# Designing a Nanobody Against an Arm DNA-Binding Domain

The target is an Arm DNA-binding domain-containing protein from Flavobacteriaceae, and the binder is a nanobody.

Target sequence: MRTSSTFSILFWVYGKRAVNNKANIYIRVTLNGKRVNISLKKKINISTWDEKLQRASGTDKDSRILNLYLNEYNQQQLYFEENAVNAAMSEVVNYLK

Starting binder sequence: EVQLQASGGGLVQAGGSLRLSCAASGSFYGIDDVAWYRQSPGKERELVAKSDYGDTDYADSVKGRFTISNDAAKNTVDLQMNSLKPEDTAVYYCNAMINIGPRIRGLVDEVWGQGTQVTVSS

In silico complex, binder last:
């Protein structure tokens, strides 16, 4: 059994760069212990980010739109297990190999 | 490999000006996000200014006195520091999210520069 995930996605918010309680959100893609960041080019209110749930906890429109975006990336993890990641994610996988 | 080098520090009298520069070198396709931090002895590193995706933001303590700007031709990010006060004395660090993949939208790597000392005398 492998001791590390073959492919995983984690969302993270760069809180140390926050100004006016807003910071950029990134995707960390890990393949066999190697990792890379993808900028979503989006800012989030850091006080509404729930790190455990990996989602914005606000009820506002921006939070809902962000969470839909994040759902798309979580689907790539499932698609990886089915050998069906999209072309962009395939480039990320090849970069990490 | 991408490297950042901060420069432009020095000793200046209160009320004076300095221009810090953060130069990127190596293999990359652009600089997406840049921040300047500073750290005084015995204190935590604090954000001073940032520039990302067309937005600029500043810590309250430096608003109106400091200006961050990009020079794409030189691959530098500069911090113009005017009306300097003794409280601005610190080591200044630049930090960037560097675009490293031309085919993958948003692929970035975080890089830190070495610090440059700024000392403001009374």
């Amino acid at each position: 059994m492998r001791t590390s995930s073959t492919f995983s996605i984690l969302f993270w918010v760069y809180g140390k760069r926050a100004v006016n309680n807003k910071a950029n959100i990134y995707i960390r893609v890990t393949l066999n212990g190697k990792r890379v960041n993808i900028s979503l080019k989006k800012k989030i209110n850091i006080s509404t980010w729930d790190e455990k749930l990996q989602r914005a906890s606000g009820t506002d429109k921006d939070s809902r739109i962000l969470n839909l975006y994040l759902n798309e990336y979580n689907q790539q993890q499932l698609y990886f297990e089915e050998n069906a990641v999209n072309a962009a994610m395939s480039e990320v996988v090849n970069y990490l190999k | 490999e991408v490297q950042l080098q901060a420069s432009g520090g020095g000793l200046v009298q209160a009320g004076g000006s300095l221009r810090l520069s953060c130069a990127a070198s190596g293999s990359f396709y652009g600089i997406d996000d840049v921040a300047w931090y500073r750290q005084s002895p015995g204190k935590e590193r604090e954000l001073v200014a940032k520039s990302d995706y067309g937005d600029t933001d500043y810590a309250d303590s430096v608003k109106g006195r400091f200006t961050i700007s990009n020079d794409a031709a030189k691959n530098t990010v500069d911090l113009q520091m005017n009306s300097l006060k003794p409280e601005d004395t610190a080591v200044y660090y630049c930090n960037a999210m560097i675009n490293i993949g031309p085919r993958i939208r948003g692929l970035v790597d975080e890089v830190w520069g070495q610090g440059t000392q700024v000392t403001v005398s009374s």

Every structure and effect below was computed, not measured, with each effect judged from an interface score given by a structure prediction model. Residues are numbered sequentially along each chain.

## Trial 1: V to T at position 108

Binding with V to T at position 108 was predicted to worsen. This CDR3 residue had packed against the target's Y26, N37 and S39 while its backbone paired with that of N37. T108 kept the backbone pairing and added a side-chain hydrogen bond to the backbone of N37, but the packing was gone. That loss probably outweighed the extra bond. The parent was unchanged.

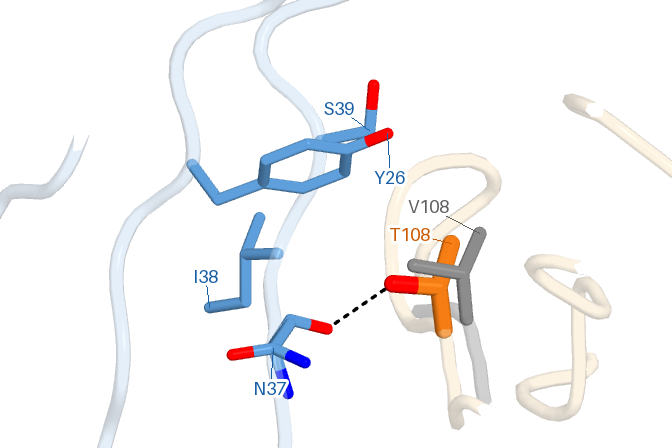
V to T at position 108, with target residues Y26, N37, I38 and S39; the old side chain is gray, the new one orange and the target blue. The close-ups each come from a single predicted structure, whose polar contacts are dashed; a bond that most other predictions lack is treated as absent in the text.

## Trial 2: A to G at 35, A to V at 96, L to Y at 107

Scored together: A to G at position 35, A to V at position 96 and L to Y at position 107. Verdict: a large predicted loss. In the parent, A35 in CDR1 packed on the target's R17, A96 in CDR3 made only slight contact with R17, and L107 in CDR3 packed on V36, a strand residue. The variant's modelled pose was too uncertain to show what replaced these contacts. Tyrosine is bulkier and more polar than leucine, which may have hurt beside V36, but the trial cannot separate the three edits. The parent stayed in place.

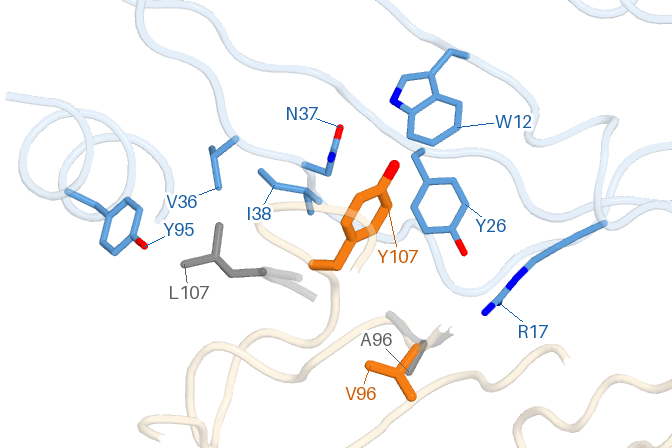
L to Y at position 107 and A to V at position 96, laid onto the parent's pose near target residues R17, V36 and Y95.

## Trial 3: E to F at position 110

Versus the parent, the variant with E to F at position 110 was probably the weaker binder. E110, near the end of CDR3, had hydrogen-bonded to the target's Y14 and packed against it. No reliable pose emerged for F110, so its new contacts are unknown. Phenylalanine has neither the charge nor the hydrogen-bonding ability of glutamate, which may explain the drop. The replacement was not kept.

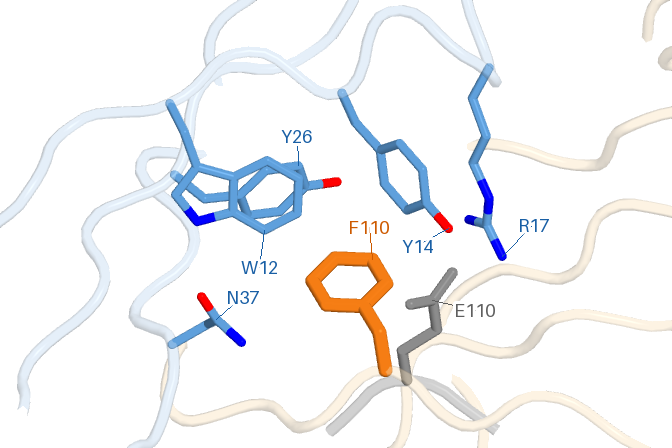
E to F at position 110, with target residues Y14, R17 and Y26 among those drawn.

## Trial 4: D to S at position 33

Affinity for the target after D to S at position 33 was predicted to be unchanged. D33, in CDR1, had formed a salt bridge with the target's R17 and hydrogen bonds to N24 and Y26. S33 kept only a hydrogen bond to R17, and the binder's L47 lost its packing on R17. Meanwhile the neighboring D32 gained a hydrogen bond to S39 and a salt bridge with K41, which may have made up the difference. The parent, with D33, was retained.

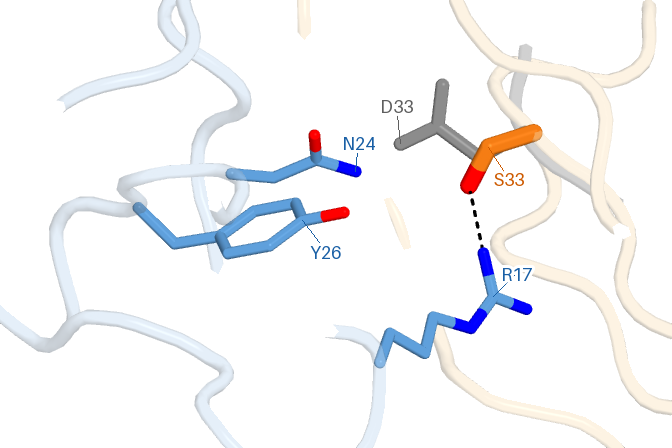
D to S at position 33, with target residues R17, N24 and Y26.

## Trial 5: V to K at 34, D to Y at 52, D to F at 55

Relative to the parent, the combination of V to K at position 34, D to Y at position 52 and D to F at position 55 was predicted to make the interaction with the target much weaker. V34 in CDR1 had met R17 only slightly. In CDR2, D52 had hydrogen-bonded to N24 and formed a salt bridge with K43, and D55 had formed another with K43. The variant's pose could not be trusted in detail. Removing two negative charges and adding a positive one probably suits this basic surface badly, though no single edit can be blamed. The parent carried on.

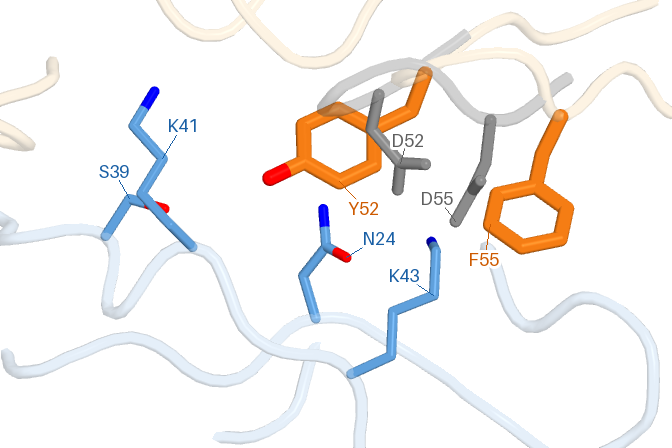
D to Y at position 52 and D to F at position 55, with target residues N24, S39, K41 and K43.

## Trial 6: Y to F at position 53

Binding with Y to F at position 53 was predicted to hold. Y53, in CDR2, had hydrogen-bonded to the target's S39 and packed on K41. F53 gave up the hydrogen bond but packed on both N24 and K41, while D32 of the binder gained a salt bridge with K41. The aromatic ring, which both residues share, seems to matter more here than the hydroxyl. The parent kept its tyrosine.

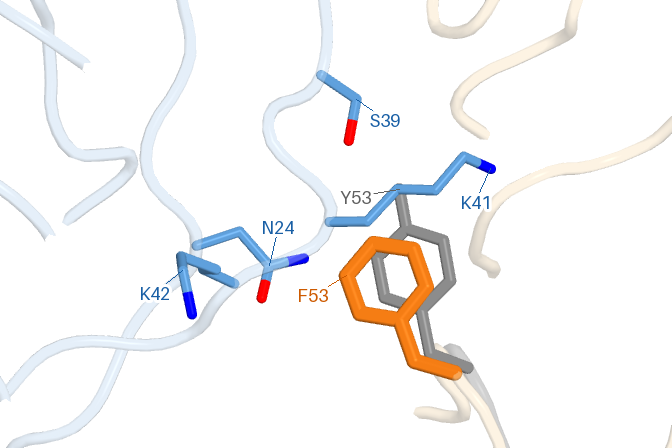
Y to F at position 53, with target residues N24, S39, K41 and K42.

## Trial 7: D to T at position 32

Scored alone: D to T at position 32. Verdict: a predicted loss. D32, in CDR1, lay close to the target's K41 with only slight contact. T32 had no lasting contact with the target, and the framework residue Y37 lost its hydrogen bond to the backbone of K16. Losing a negative charge near a lysine is a plausible cause. The parent was unchanged.

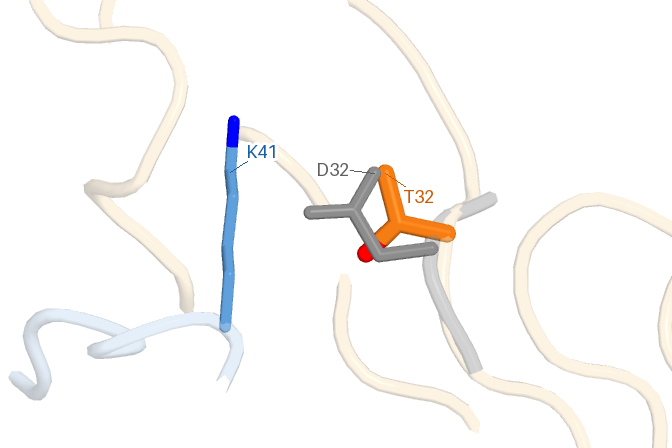
D to T at position 32, with target residue K41.

## Trial 8: V to A at 34, I to F at 100, G to N at 106

Versus the parent, the variant with V to A at position 34, I to F at position 100 and G to N at position 106 was probably the stronger binder. A34 met the target's R17 as slightly as V34 had. F100 lost the packing that I100 had made on Y95 in a target helix. N106 kept glycine's backbone pairing with S39, and its side chain also packed on S39 and K41.

Elsewhere, D32 gained a salt bridge with K41, M97 packed on Y14 and I104 on Y95, while Y37 and Y53 lost hydrogen bonds and L47 its packing on R17. N106 made the clearest direct gain, but the trial does not isolate its effect. All three replacements were carried forward in the new parent.

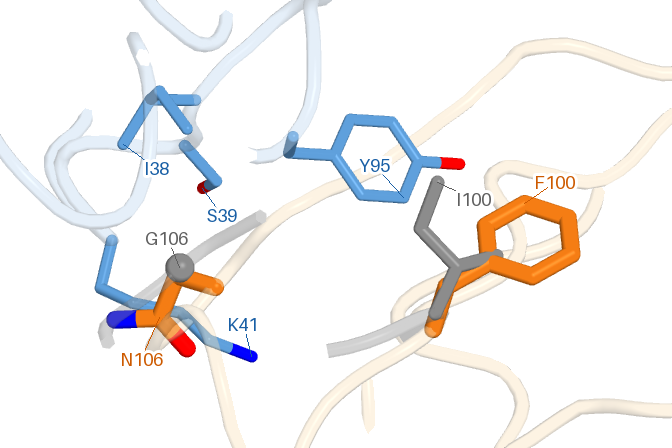
G to N at position 106 and I to F at position 100, with target residues I38, S39, K41 and Y95.

## Trial 9: D to Y at 32, D to P at 33, N to R at 95

Affinity for the target after D to Y at position 32, D to P at position 33 and N to R at position 95 was predicted to be much reduced. The parent's D32 had a salt bridge with K41, D33 had a salt bridge with R17 and a hydrogen bond to N24, and N95 in CDR3 hydrogen-bonded to R17. The variant's pose was too unsure for its contacts to be read. Two acids were lost and an arginine was placed near the target's own arginine, so unfavorable charge is a likely factor, with the shares unknown. None of the three was kept.

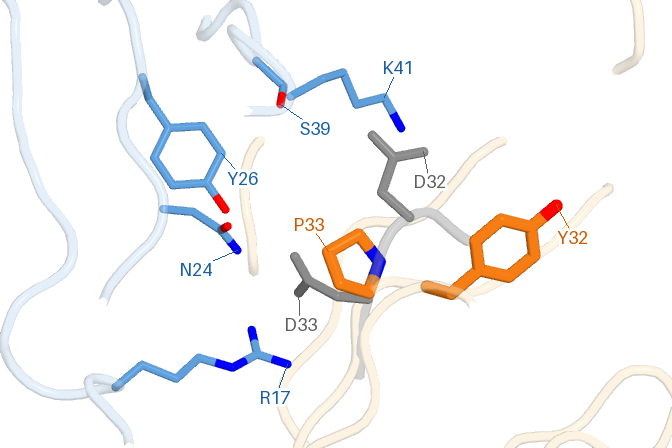
D to P at position 33 and D to Y at position 32, laid onto the parent's pose near target residues R17, N24, Y26, S39 and K41.

## Trial 10: D to Y at position 32

Relative to the parent, D to Y at position 32 was predicted to make the interaction with the target weaker. Y32 hydrogen-bonded to S39 and packed on S39 and K41, but the salt bridge between D32 and K41 was gone. L47 packed on R17 again and N106 gained a hydrogen bond to the backbone of S39, whereas M97, I104 and N106 lost packing on Y14, Y95 and K41 respectively. The lost charge pairing may have cost more than the ring gave back. The parent kept D32.

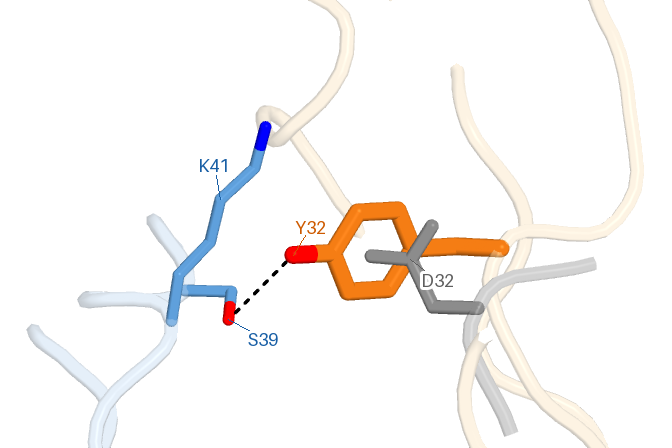
D to Y at position 32, with target residues S39 and K41.

## Trial 11: R to V at position 105

Binding with R to V at position 105 was predicted to improve. R105, in CDR3, had only grazed the target's I38. V105 packed on I38 in a strand and on A88 and V92 in a helix. Y53, F100 and P102 also gained packing, on K41, Y95 and E91, while M97 lost Y14 and I104 lost V92 and Y95. A nonpolar side chain probably suits this largely nonpolar patch better than a charged one. V105 joined the parent.

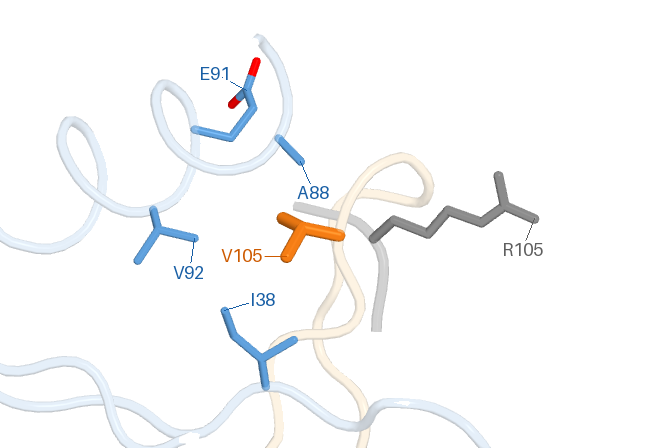
R to V at position 105, with target residues I38, A88, E91 and V92.

## Trial 12: D to E at position 52

Scored alone: D to E at position 52. Verdict: a large predicted loss. E52 kept the hydrogen bond to N24 and the salt bridge with K43, losing only its packing on K43. Around it, D55 lost its salt bridge with K43, Y53 its packing on K41 and F100 its packing on Y95, though M97 regained Y14 and the backbones of I104 and V105 hydrogen-bonded to E91. The longer side chain may have disturbed its neighbors, but the contacts do not fully explain so large a drop. D52 remained in the parent.

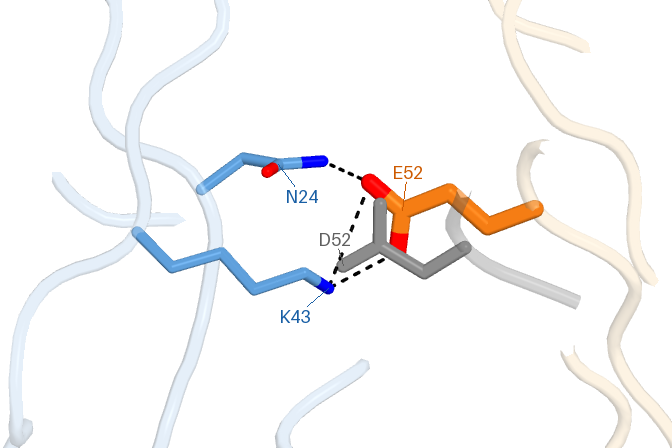
D to E at position 52, with target residues N24 and K43.

## Trial 13: Y to D at 53, V to R at 105, N to G at 106

Versus the parent, the variant with Y to D at position 53, V to R at position 105 and N to G at position 106 was probably the weaker binder. D53 exchanged packing on K41 for a salt bridge with K43, while D55 lost its own bridge to K43. R105 merely grazed I38, and G106 kept the backbone pairing with S39 but no side-chain packing. I104 and L107 gained some nonpolar contacts; F100 and P102 lost theirs. The lost packing at 105 is a likely contributor, though the edits came together. The parent was unchanged.

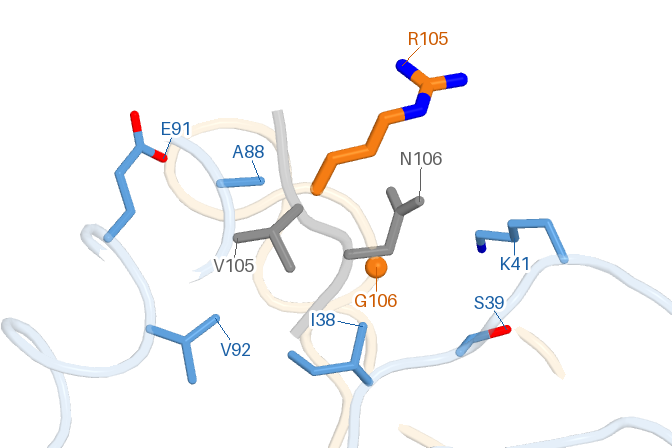
N to G at position 106 and V to R at position 105, with target residues I38, S39, K41, A88, E91 and V92.

## Trial 14: A to E at position 34

Affinity for the target after A to E at position 34 was predicted to be reduced. E34 met R17 only slightly, as A34 had, and formed no salt bridge with it. In CDR3, P102 lost its packing on E91 and V105 its packing on V92, while R103 packed on E91 and the backbone of I104 hydrogen-bonded to it. These shifts do not clearly explain the result. The parent kept A34.

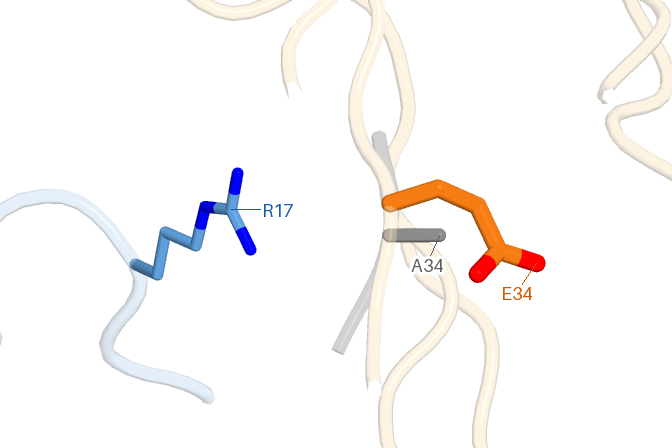
A to E at position 34, with target residue R17.

## Trial 15: D to A at 32, M to F at 97, V to R at 105

Relative to the parent, the combination of D to A at position 32, M to F at position 97 and V to R at position 105 was predicted to make the interaction with the target much weaker. A32 lost the salt bridge with K41, and R105 traded nonpolar packing for a place near K41, where like charges meet. F97 packed on W12, Y14, R17 and Y26, where M97 had packed on Y26 alone. Unfavorable charge near the lysines probably outweighed that broader packing, though F97 was never tested alone. The parent stood.

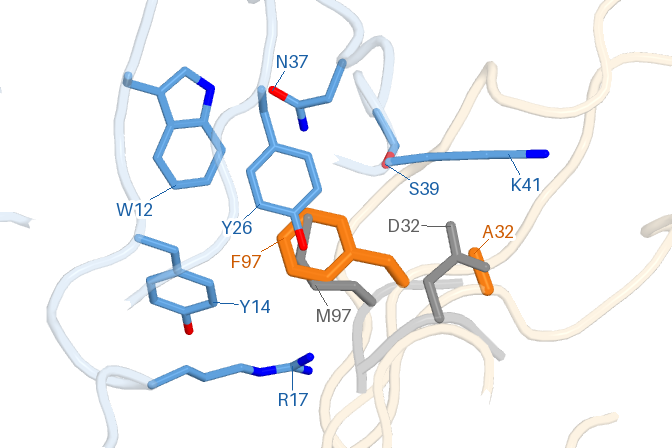
M to F at position 97 and D to A at position 32, with target residues W12, Y14, R17, Y26 and K41 among those drawn.

## Trial 16: D to Y at position 32

Binding with D to Y at position 32, now tried beside V105, was predicted to worsen. Y32 hydrogen-bonded to K41 and packed on it, and the backbone of D33 gained a hydrogen bond to R17. The salt bridge with K41 was lost, as in trial 10, and again the tyrosine's contacts seem not to have replaced it. D32 stayed in the parent.

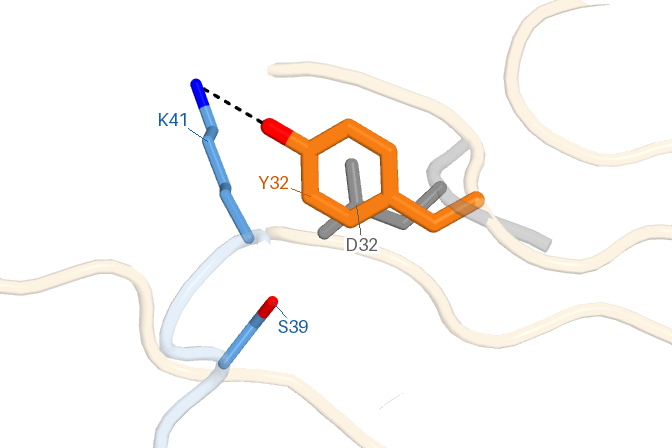
D to Y at position 32 in the later parent, with target residues S39 and K41.

## Trial 17: N to Y at position 95

Scored alone: N to Y at position 95. Verdict: a large predicted loss. N95 had hydrogen-bonded to the target's R17. The new tyrosine packed on Y14 and R17 without that bond, and V105 lost its packing on V92. The site probably favors a small polar side chain over a bulky aromatic one. The parent kept N95.

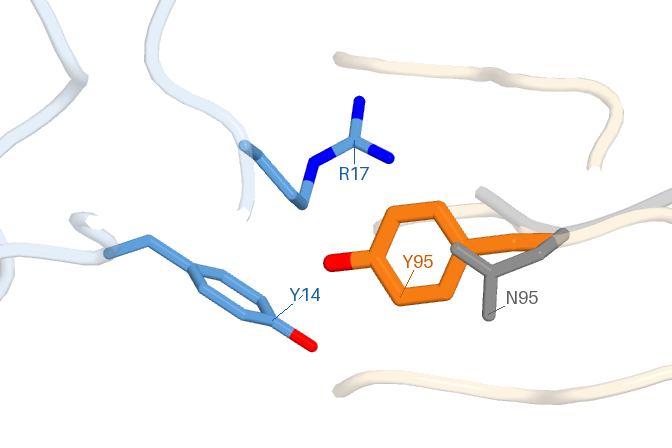
N to Y at position 95 of the binder, with target residues Y14 and R17.

## Trial 18: V to T at position 108

Versus the parent, the variant with V to T at position 108 was probably the stronger binder. This repeated the edit of trial 1 in a changed background. Here T108 kept both the backbone pairing with N37 and packing on Y26 and N37, losing only S39. D32 gained packing on N24 and a hydrogen bond to Y26, and K50 a hydrogen bond to the backbone of K16. Y53, D55 and D57 each lost a contact. Retained packing may be why threonine fared better this time. T108 entered the parent.

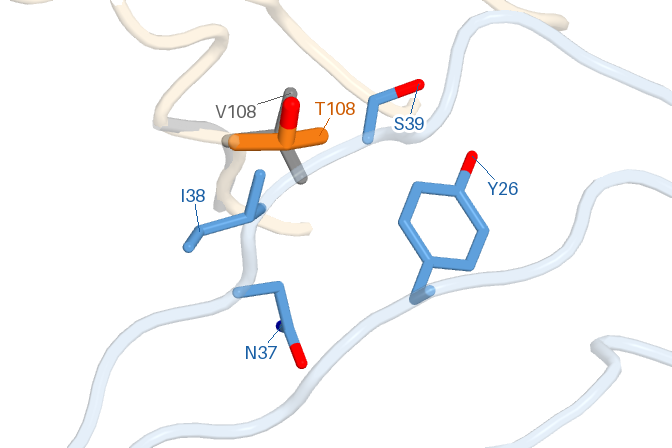
V to T at position 108 in the later parent, with target residues Y26, N37, I38 and S39.

## Trial 19: N to Y at position 106

Affinity for the target after N to Y at position 106 was predicted to be unchanged. Y106 kept the backbone pairing with S39 and the packing on K41, but not the packing on S39. K50 and F100 gained packing on A18 and V36, while M97, V105 and T108 lost contacts with W12, A88 and N37. These gains and losses may roughly cancel. The parent kept N106.

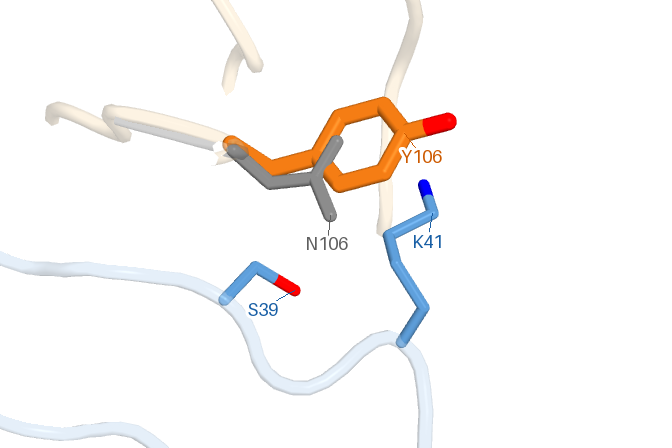
N to Y at position 106, with target residues S39 and K41.

## The best design

The best design was the variant from trial 18, carrying A34, F100, V105, N106 and T108. It was predicted to bind far better than the starting design.

Final binder sequence: EVQLQASGGGLVQAGGSLRLSCAASGSFYGIDDAAWYRQSPGKERELVAKSDYGDTDYADSVKGRFTISNDAAKNTVDLQMNSLKPEDTAVYYCNAMINFGPRIVNLTDEVWGQGTQVTVSS

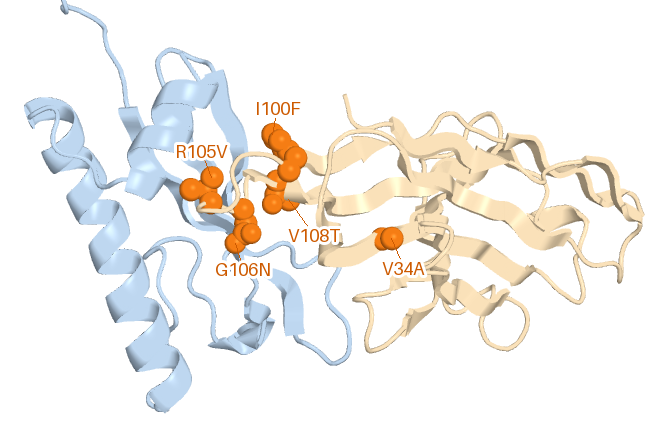
The whole final complex, with the target pale blue, the binder pale orange and the side chains that differ from the start shown as orange spheres.

## What this target wants from a binder

The predictions favor acids facing the target's basic residues. Aspartate at position 32, opposite K41, was preferred to threonine and, twice, to tyrosine. Aspartate at 52, opposite K43, was strongly preferred even to glutamate. D33 pairs with R17, yet serine did equally well there. Glutamate at 110, beside Y14, was favored over phenylalanine.

CDR3 needs nonpolar packing as well. Valine at 105 suits the patch formed by I38, A88 and V92, and was favored over arginine. M97, F100, I104 and L107 also pack on the target in the final model, but their replacements were tested only in combinations.

Along the target's strand, the backbone pairings at 106 and 108 persisted wherever a pose could be read. Asparagine and tyrosine were equivalent at 106. Threonine at 108 helped only in the later background, so its value depends on its surroundings. At 95, asparagine beside R17 was strongly favored over tyrosine, and at 53 an aromatic ring sufficed without its hydroxyl.

The predictions advise against removing the acid at 32, lengthening the one at 52, placing a bulky aromatic at 95 or an acid at 34, and putting arginine at 105. Added positive charge near R17, K41 or K43 looks risky too, though at positions 34 and 95 it was tried only alongside other edits.